Designing a minibinder against a Queuovirinae coil containing protein

A histidine on a loop, beside a run of aromatic and aliphatic strand residues, was the most distinctive feature of this site. The target was a coil containing protein from unclassified Queuovirinae, possibly just one domain of it, and the binder had 83 residues. All structures and binding effects here were computed, and none has been tested experimentally.

Target sequence: MSESYARLEKQFKDALAAAGIETFENYTTSSETADEVFAVLEGLYGEPQGWVHSQLICFWVLEGHVLFVDQTDCFRVYLHP

Starting binder: PSLALRLFQILLDSAKEEGMSADEAANIFHRPLAIIIEEYEREGEFNYEKLLAAAPDDEQSRRIAELFVERAKEFIAELKRQQ

Predicted structure:
Amino acid sequence: MSESYARLEKQFKDALAAAGIETFENYTTSSETADEVFAVLEGLYGEPQGWVHSQLICFWVLEGHVLFVDQTDCFRVYLHP
Amino acid sequence: PSLALRLFQILLDSAKEEGMSADEAANIFHRPLAIIIEEYEREGEFNYEKLLAAAPDDEQSRRIAELFVERAKEFIAELKRQQ
């Protein structure tokens, strides 16, 4: 695990926690929480760099890693090495 | 993780193995991949040829697209066996 991965993971998890949002990989959340997650992530990283699925999966490329938001079956935030 | 996310991860991993950065790979391939995924969900067929056709005409990009297609087919075949 790289220093950038660990730092980025801590960064977005801390920001979500500060907004009162639990961070998780296998958690289903409401659409109301989704707006709050996007507000936090866009505040940190700007608009998503692209979408892989009709507004249900987007990504940012951060320091050689990819941060995903996946809303297809439940709301999840992933950092890919 | 959704099918779409898993396919994108396979693409990024294939690019990394061939020496392309995640930023460059995402920029080149995310839109063709999104089109293929949306067509699959609408019509039930993966048109992998669109990804191959969208690859830039350099050797590295072609190898990435070919490797992705091979791995994506294996992944989908495995999912079907588990059903």

At the outset, the binder's helix 1 laid L5, F8 and L12 across a target surface that included V52, F59, V66 and F68. Helix 2 ran past the target's V61, F59 and V52 to the loop carrying that histidine, H53. Each step was compared with the best design up to that point, the working design. Replacements are always in the binder, and the residues they touch are the target's.

1. The first replacement was L12→F, where the leucine in helix 1 had rested on V66 and H80. Predicted binding surpassed that of the starting design, and the variant became the working design. The phenylalanine kept V66 and traded H80 for F68. Reaching that hydrophobic ring may have outweighed losses elsewhere, including the hydrogen bond from the binder's E38 to the target's S54 side chain.

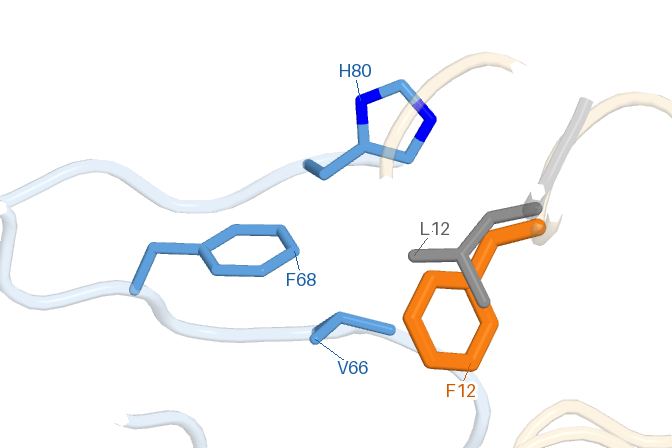
L12→F with the target's V66, F68 and H80 in blue, the old side chain in gray and the new one in orange. Dashes in these pictures mark polar contacts in a single prediction; only those that persist from model to model count as bonds in the text.

2. D23→Y + E38→R changed an aspartate lying against V61 and a glutamate hydrogen-bonded to the H53 backbone, both in helix 2. The pair was computed to be very unfavorable for binding and was dropped. The binder had no reliable placement, so added bulk at 23 and charge reversal at 38 were both only suspects.

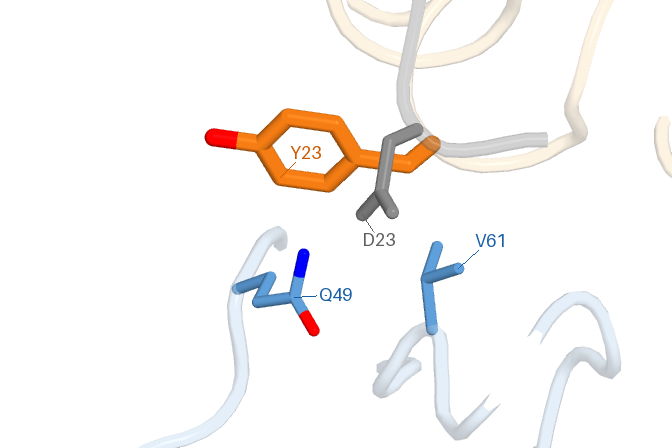
D23→Y, superimposed on the earlier pose, with the target's Q49 and V61.

3. Next came P1→Q + H30→L. The terminal proline had only grazed D70 and R76, while the helix 2 histidine lay on G50 and F59. The prediction was for enhanced binding, and both were kept. Glutamine settled against R76, leucine stayed on F59, and the binder's F8 and Q9 picked up the target's I57 and Y78, respectively. A nonpolar side chain plausibly suited F59 better, though neither replacement was tested alone.

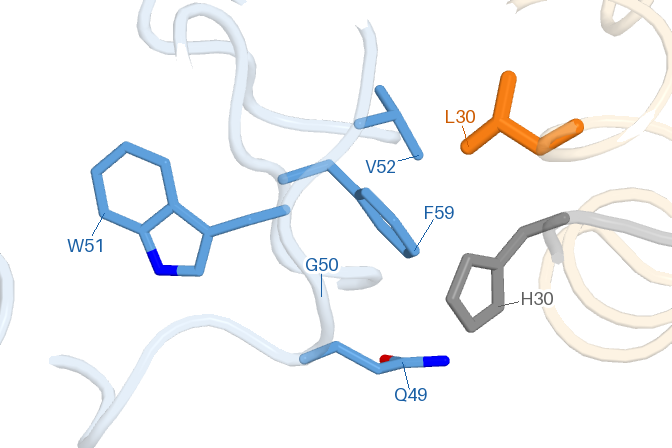
H30→L with the target's Q49, G50, W51, V52 and F59.

4. A4→L + Q9→Y altered helix 1, where the alanine touched H53 and the glutamine lay against Y78 and H80, hydrogen-bonding to the former. The modeled complex suggested much looser binding, so neither was retained. Leucine added I57, while tyrosine sat on F68 and H80 and gave up Y78. The lost hydrogen bond may have mattered, as may crowding by the larger side chains.

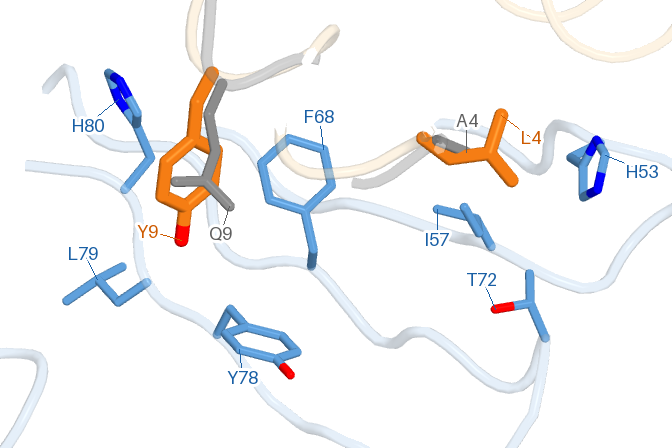
Q9→Y and A4→L with the target's H53, I57, F68, Y78 and H80 among the residues drawn.

5. L30→F enlarged the leucine resting on F59. Predicted binding trailed that of the working design, and leucine stayed. The ring reached V52 as well as F59, but the binder's E38 and E41 lost hydrogen bonds to the target's S54 backbone and H53, respectively. The extra bulk perhaps nudged helix 2 away from that loop.

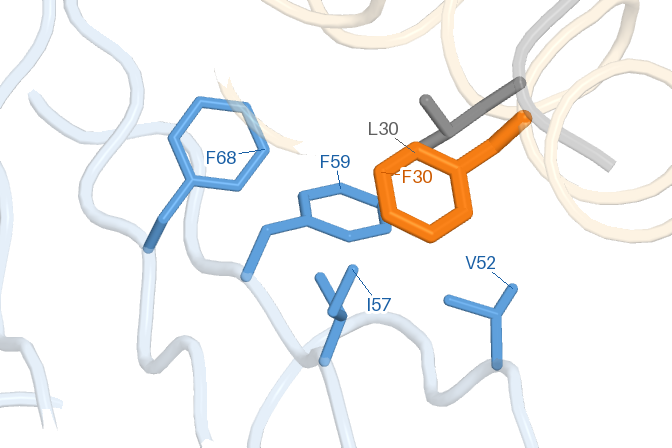
L30→F with the target's V52, I57, F59 and F68.

6. F12→I + A22→G replaced the ring on V66 and F68 and the helix 2 alanine on V61. The combination was predicted to be strongly unfavorable and was discarded. Isoleucine touched V66, F68 and H80, whereas glycine only brushed G64 and V66. New hydrogen bonds to the target's backbone appeared elsewhere, so the contacts explained little. Both replacements lowered helix propensity, which may have contributed.

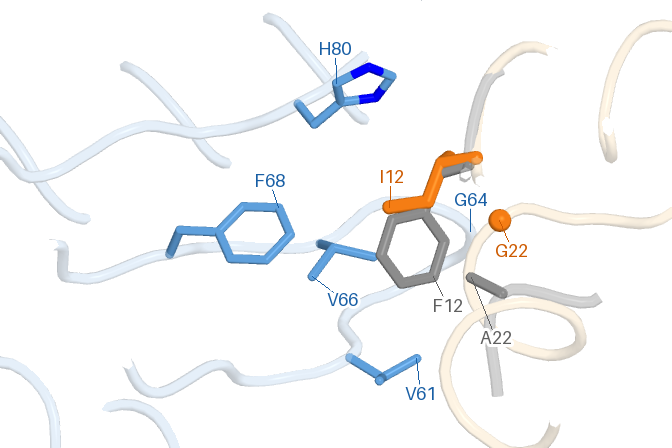
F12→I and A22→G with the target's V61, G64, V66, F68 and H80.

7. F12→L + R31→E restored the original residue where phenylalanine lay on V66 and F68, and reversed the charge of a helix 2 arginine with no steady partner. The prediction was improved binding, and both were carried forward. Leucine now covered V66, F68 and H80, and the binder's N27 gained a hydrogen bond to the target's Q49. Glutamate scarcely met V52, but might have suited the acidic target in some indirect way. The credit could not be divided, though position 12 evidently did not require a ring.

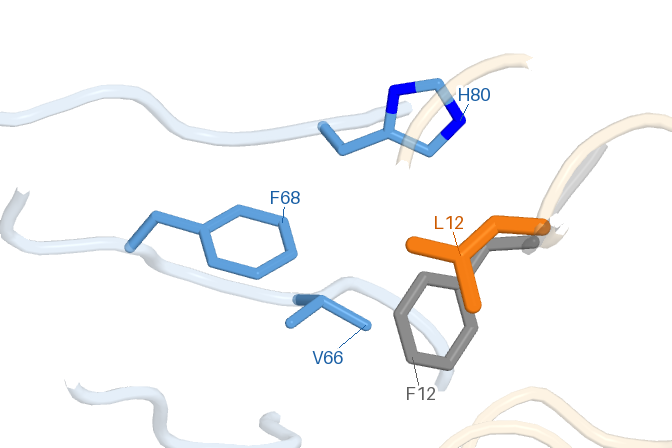
F12→L with the target's V66, F68 and H80.

8. Q9→R + A22→P involved the glutamine on Y78 and H80 and the alanine, which now lay against G64. Modeling suggested a large loss of binding, and the working design stood. No dependable pose emerged. Arginine might have forfeited the Y78 hydrogen bond, or proline might have distorted helix 2.

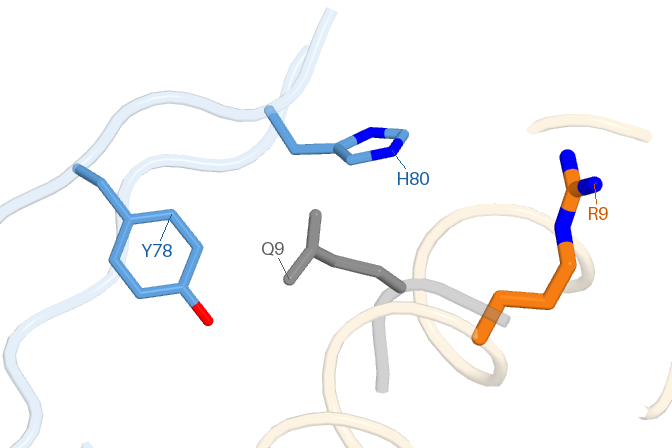
Q9→R with the target's Y78 and H80.

9. L5→M + A22→P paired the same replacement beside G64 with one at the helix 1 leucine on F68 and D70. Predicted binding fell far short of the working design's, and the pair was set aside. The binder again lacked a clear position. The shared proline drew suspicion, but this did not clear the methionine.

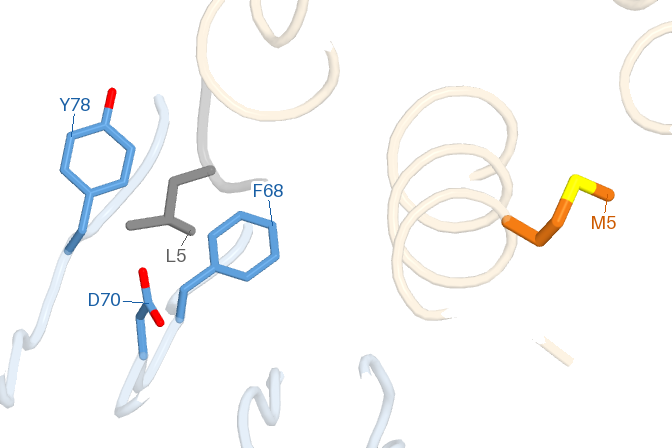
L5→M, overlaid on the earlier pose, with the target's F68, D70 and Y78.

10. S2→R + I37→L changed a loop serine hydrogen-bonded to D70 and a helix 2 isoleucine against H53. Together they were computed to be highly unfavorable and were not adopted. The pose was too uncertain to read contacts from. Arginine might seem a natural partner for aspartate, but could have been too long here, and the leucine's share was unknown.

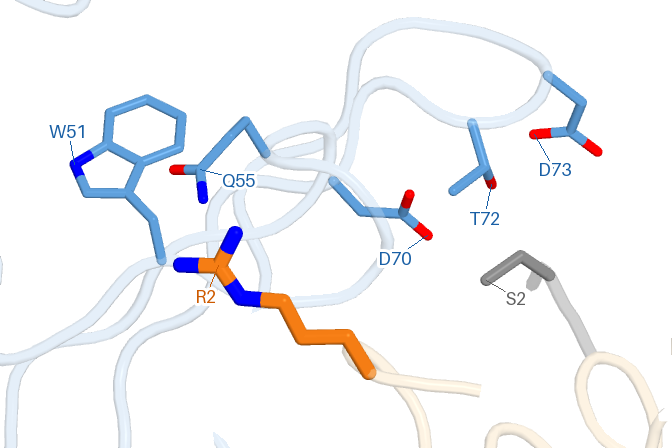
S2→R, placed on the earlier pose, with the target's W51, Q55, D70, T72 and D73.

11. In A26→M + E38→H, the helix 2 alanine had sat on F59, and the glutamate had lain against H53 while hydrogen-bonding to the backbone and side chain of S54. The prediction was sharply reduced binding, so both were dropped. No convincing complex formed in the model. Methionine may have overfilled a tight space, or histidine may have failed to stand in for the carboxylate.

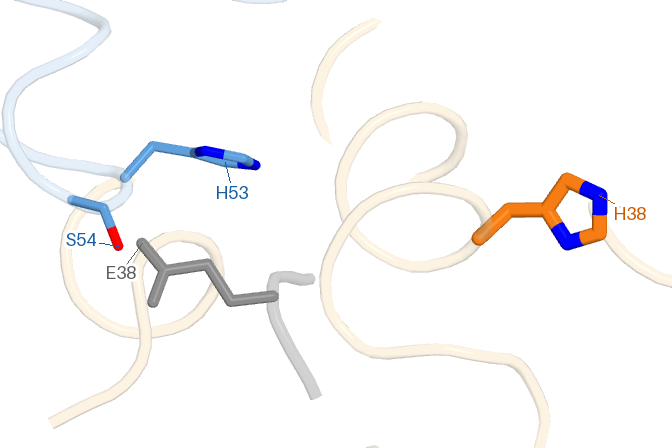
E38→H, superimposed on the earlier pose, with the target's H53 and S54.

12. L5→M was then tried alone, at the leucine on F68 and D70. The model suggested far weaker binding, and leucine was retained. With no reliable pose even here, methionine alone could have accounted for step 9. Leucine's compact, branched shape probably mattered beyond its hydrophobicity.

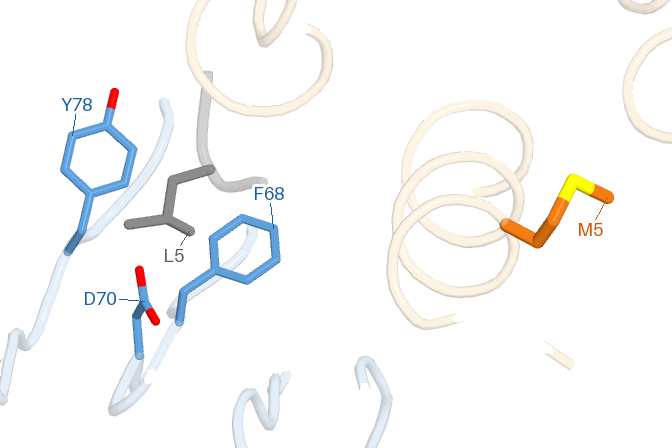
L5→M alone, overlaid on the earlier pose, with the target's F68, D70 and Y78.

13. L12→M + E38→D made conservative changes to the leucine on V66, F68 and H80 and the glutamate at H53 and S54. Predicted binding lagged far behind the working design's, and neither was kept. Methionine held only V66, and aspartate hydrogen-bonded to H53 but no longer reached S54. Either loss could have been responsible.

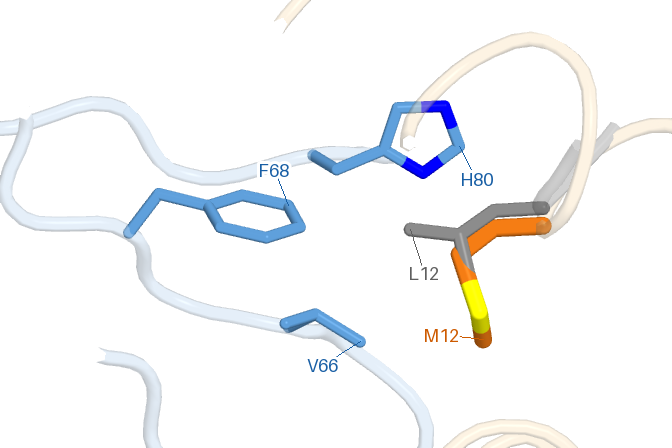
L12→M with the target's V66, F68 and H80.

14. E41→D shortened the helix 2 glutamate that hydrogen-bonded to H53. This was predicted to be very unfavorable, and glutamate stayed. Aspartate made no lasting contact, and the binder's A26 and A34 came away from the target's F59 and H53, respectively. Since the charge was unchanged, reach was the likely issue.

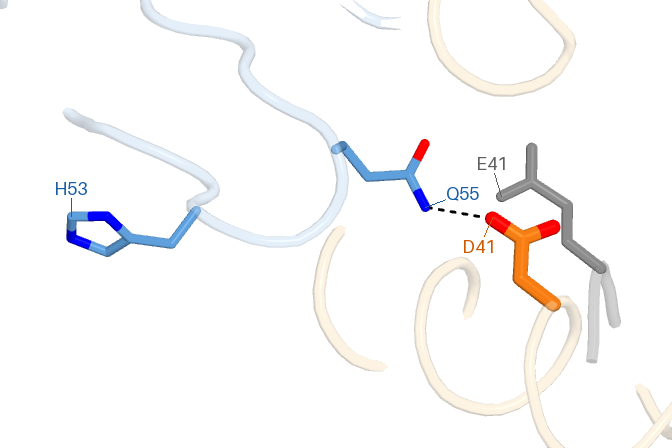
E41→D with the target's H53 and Q55.

15. A22→P was tested by itself, at the alanine against G64. The prediction was a steep drop in binding, and it was discarded. The binder could not be placed with confidence, so proline alone could have explained steps 8 and 9, leaving Q9→R unjudged. Its ring and missing backbone NH may have disturbed the local shape of helix 2.

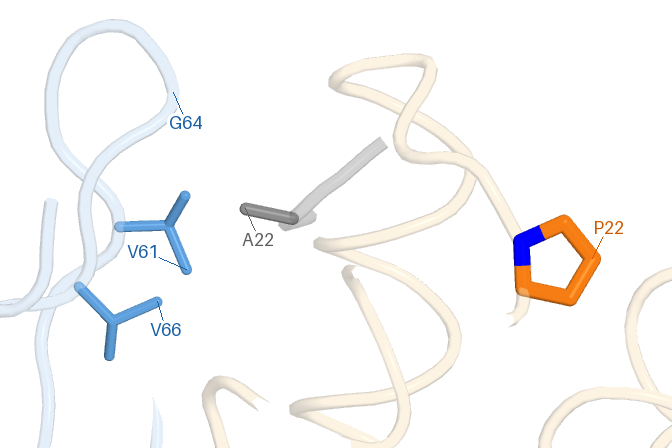
A22→P, placed on the earlier pose, with the target's V61, G64 and V66.

16. D13→K + E38→Y removed the helix 1 aspartate hydrogen-bonded to H80 and the glutamate at H53 and S54. Modeling indicated much looser binding, and the working design was unchanged. There was no trustworthy pose. Losing an acid beside either histidine was a plausible cause.

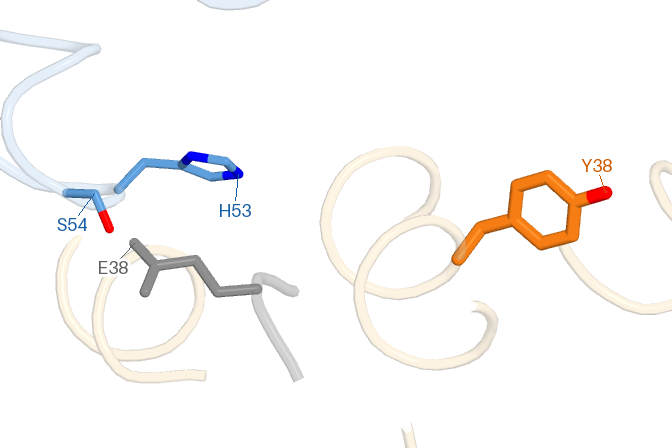
E38→Y, superimposed on the earlier pose, with the target's H53 and S54.

17. A26→T + N27→S changed neighbors in helix 2, the alanine on F59 and the asparagine hydrogen-bonded to Q49. Predicted binding exceeded that of the working design, and both were adopted. Threonine spanned F59 and V61, while serine had no steady partner, and the binder's I37 left the target's H53. A modest gain in size at 26 may have filled a gap, although it was not tested separately. The Q49 bond appeared dispensable.

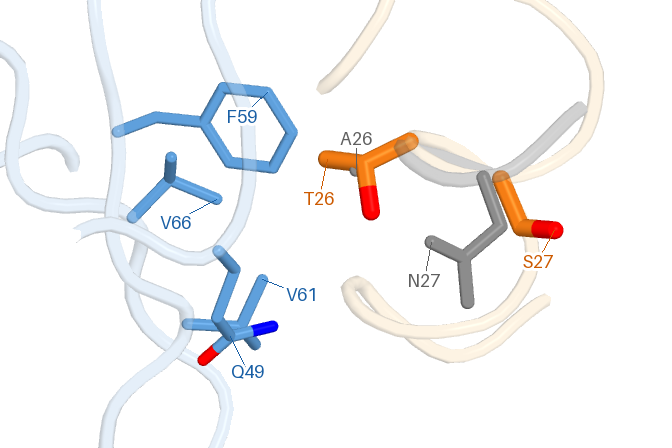
A26→T and N27→S with the target's Q49, F59, V61 and V66.

18. D13→S + E31→L replaced the aspartate bonded to H80 and the glutamate that grazed V52. The pair was computed to be strongly unfavorable and was dropped. Without a settled pose, the cause stayed open. Serine may have been a poor partner for H80, or the loss of negative charge may have mattered.

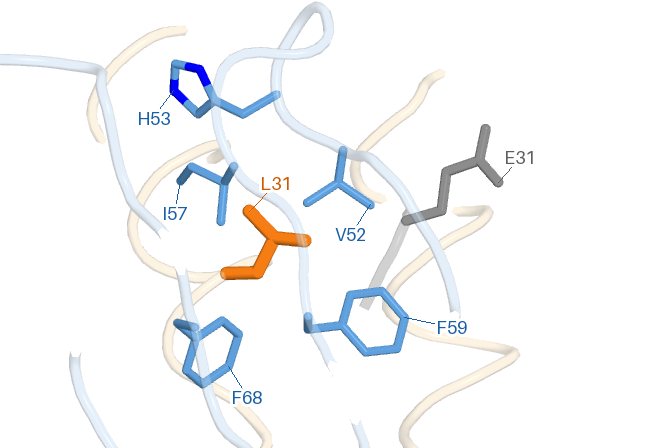
E31→L, overlaid on the earlier pose, with the target's V52, H53, I57, F59 and F68.

The best design overall came from step 17 and differed from the start by P1→Q + A26→T + N27→S + H30→L + R31→E. Its predicted binding was far better than the starting design's, and its interface was modeled with confidence.

Final binder: QSLALRLFQILLDSAKEEGMSADEATSIFLEPLAIIIEEYEREGEFNYEKLLAAAPDDEQSRRIAELFVERAKEFIAELKRQQ

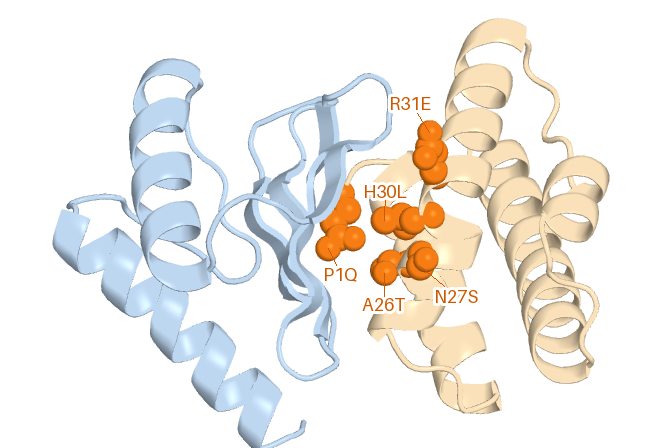
The final complex, with the target in pale blue, the binder in pale orange and side chains that differ from the start as orange spheres.

The predictions favored a closely fitted hydrophobic center. On helix 1, that meant leucine at 5 against F68, phenylalanine at 8 over V52, I57 and F68, and leucine, or possibly phenylalanine, at 12 by V66. On helix 2, they favored alanine at 22 beside G64, threonine at 26 across F59 and V61, and leucine at 30 on F59.

Around that center, the favored designs had polar side chains of suitable reach: glutamates at 38 and 41 for the target's H53 and S54, serine at 2 for D70, glutamine at 9 for Y78 and aspartate at 13 for H80. Of these, only position 41 was tested alone. The clearest things to avoid, by prediction, were methionine at 5, proline at 22, aspartate at 41 and, less severely, phenylalanine at 30.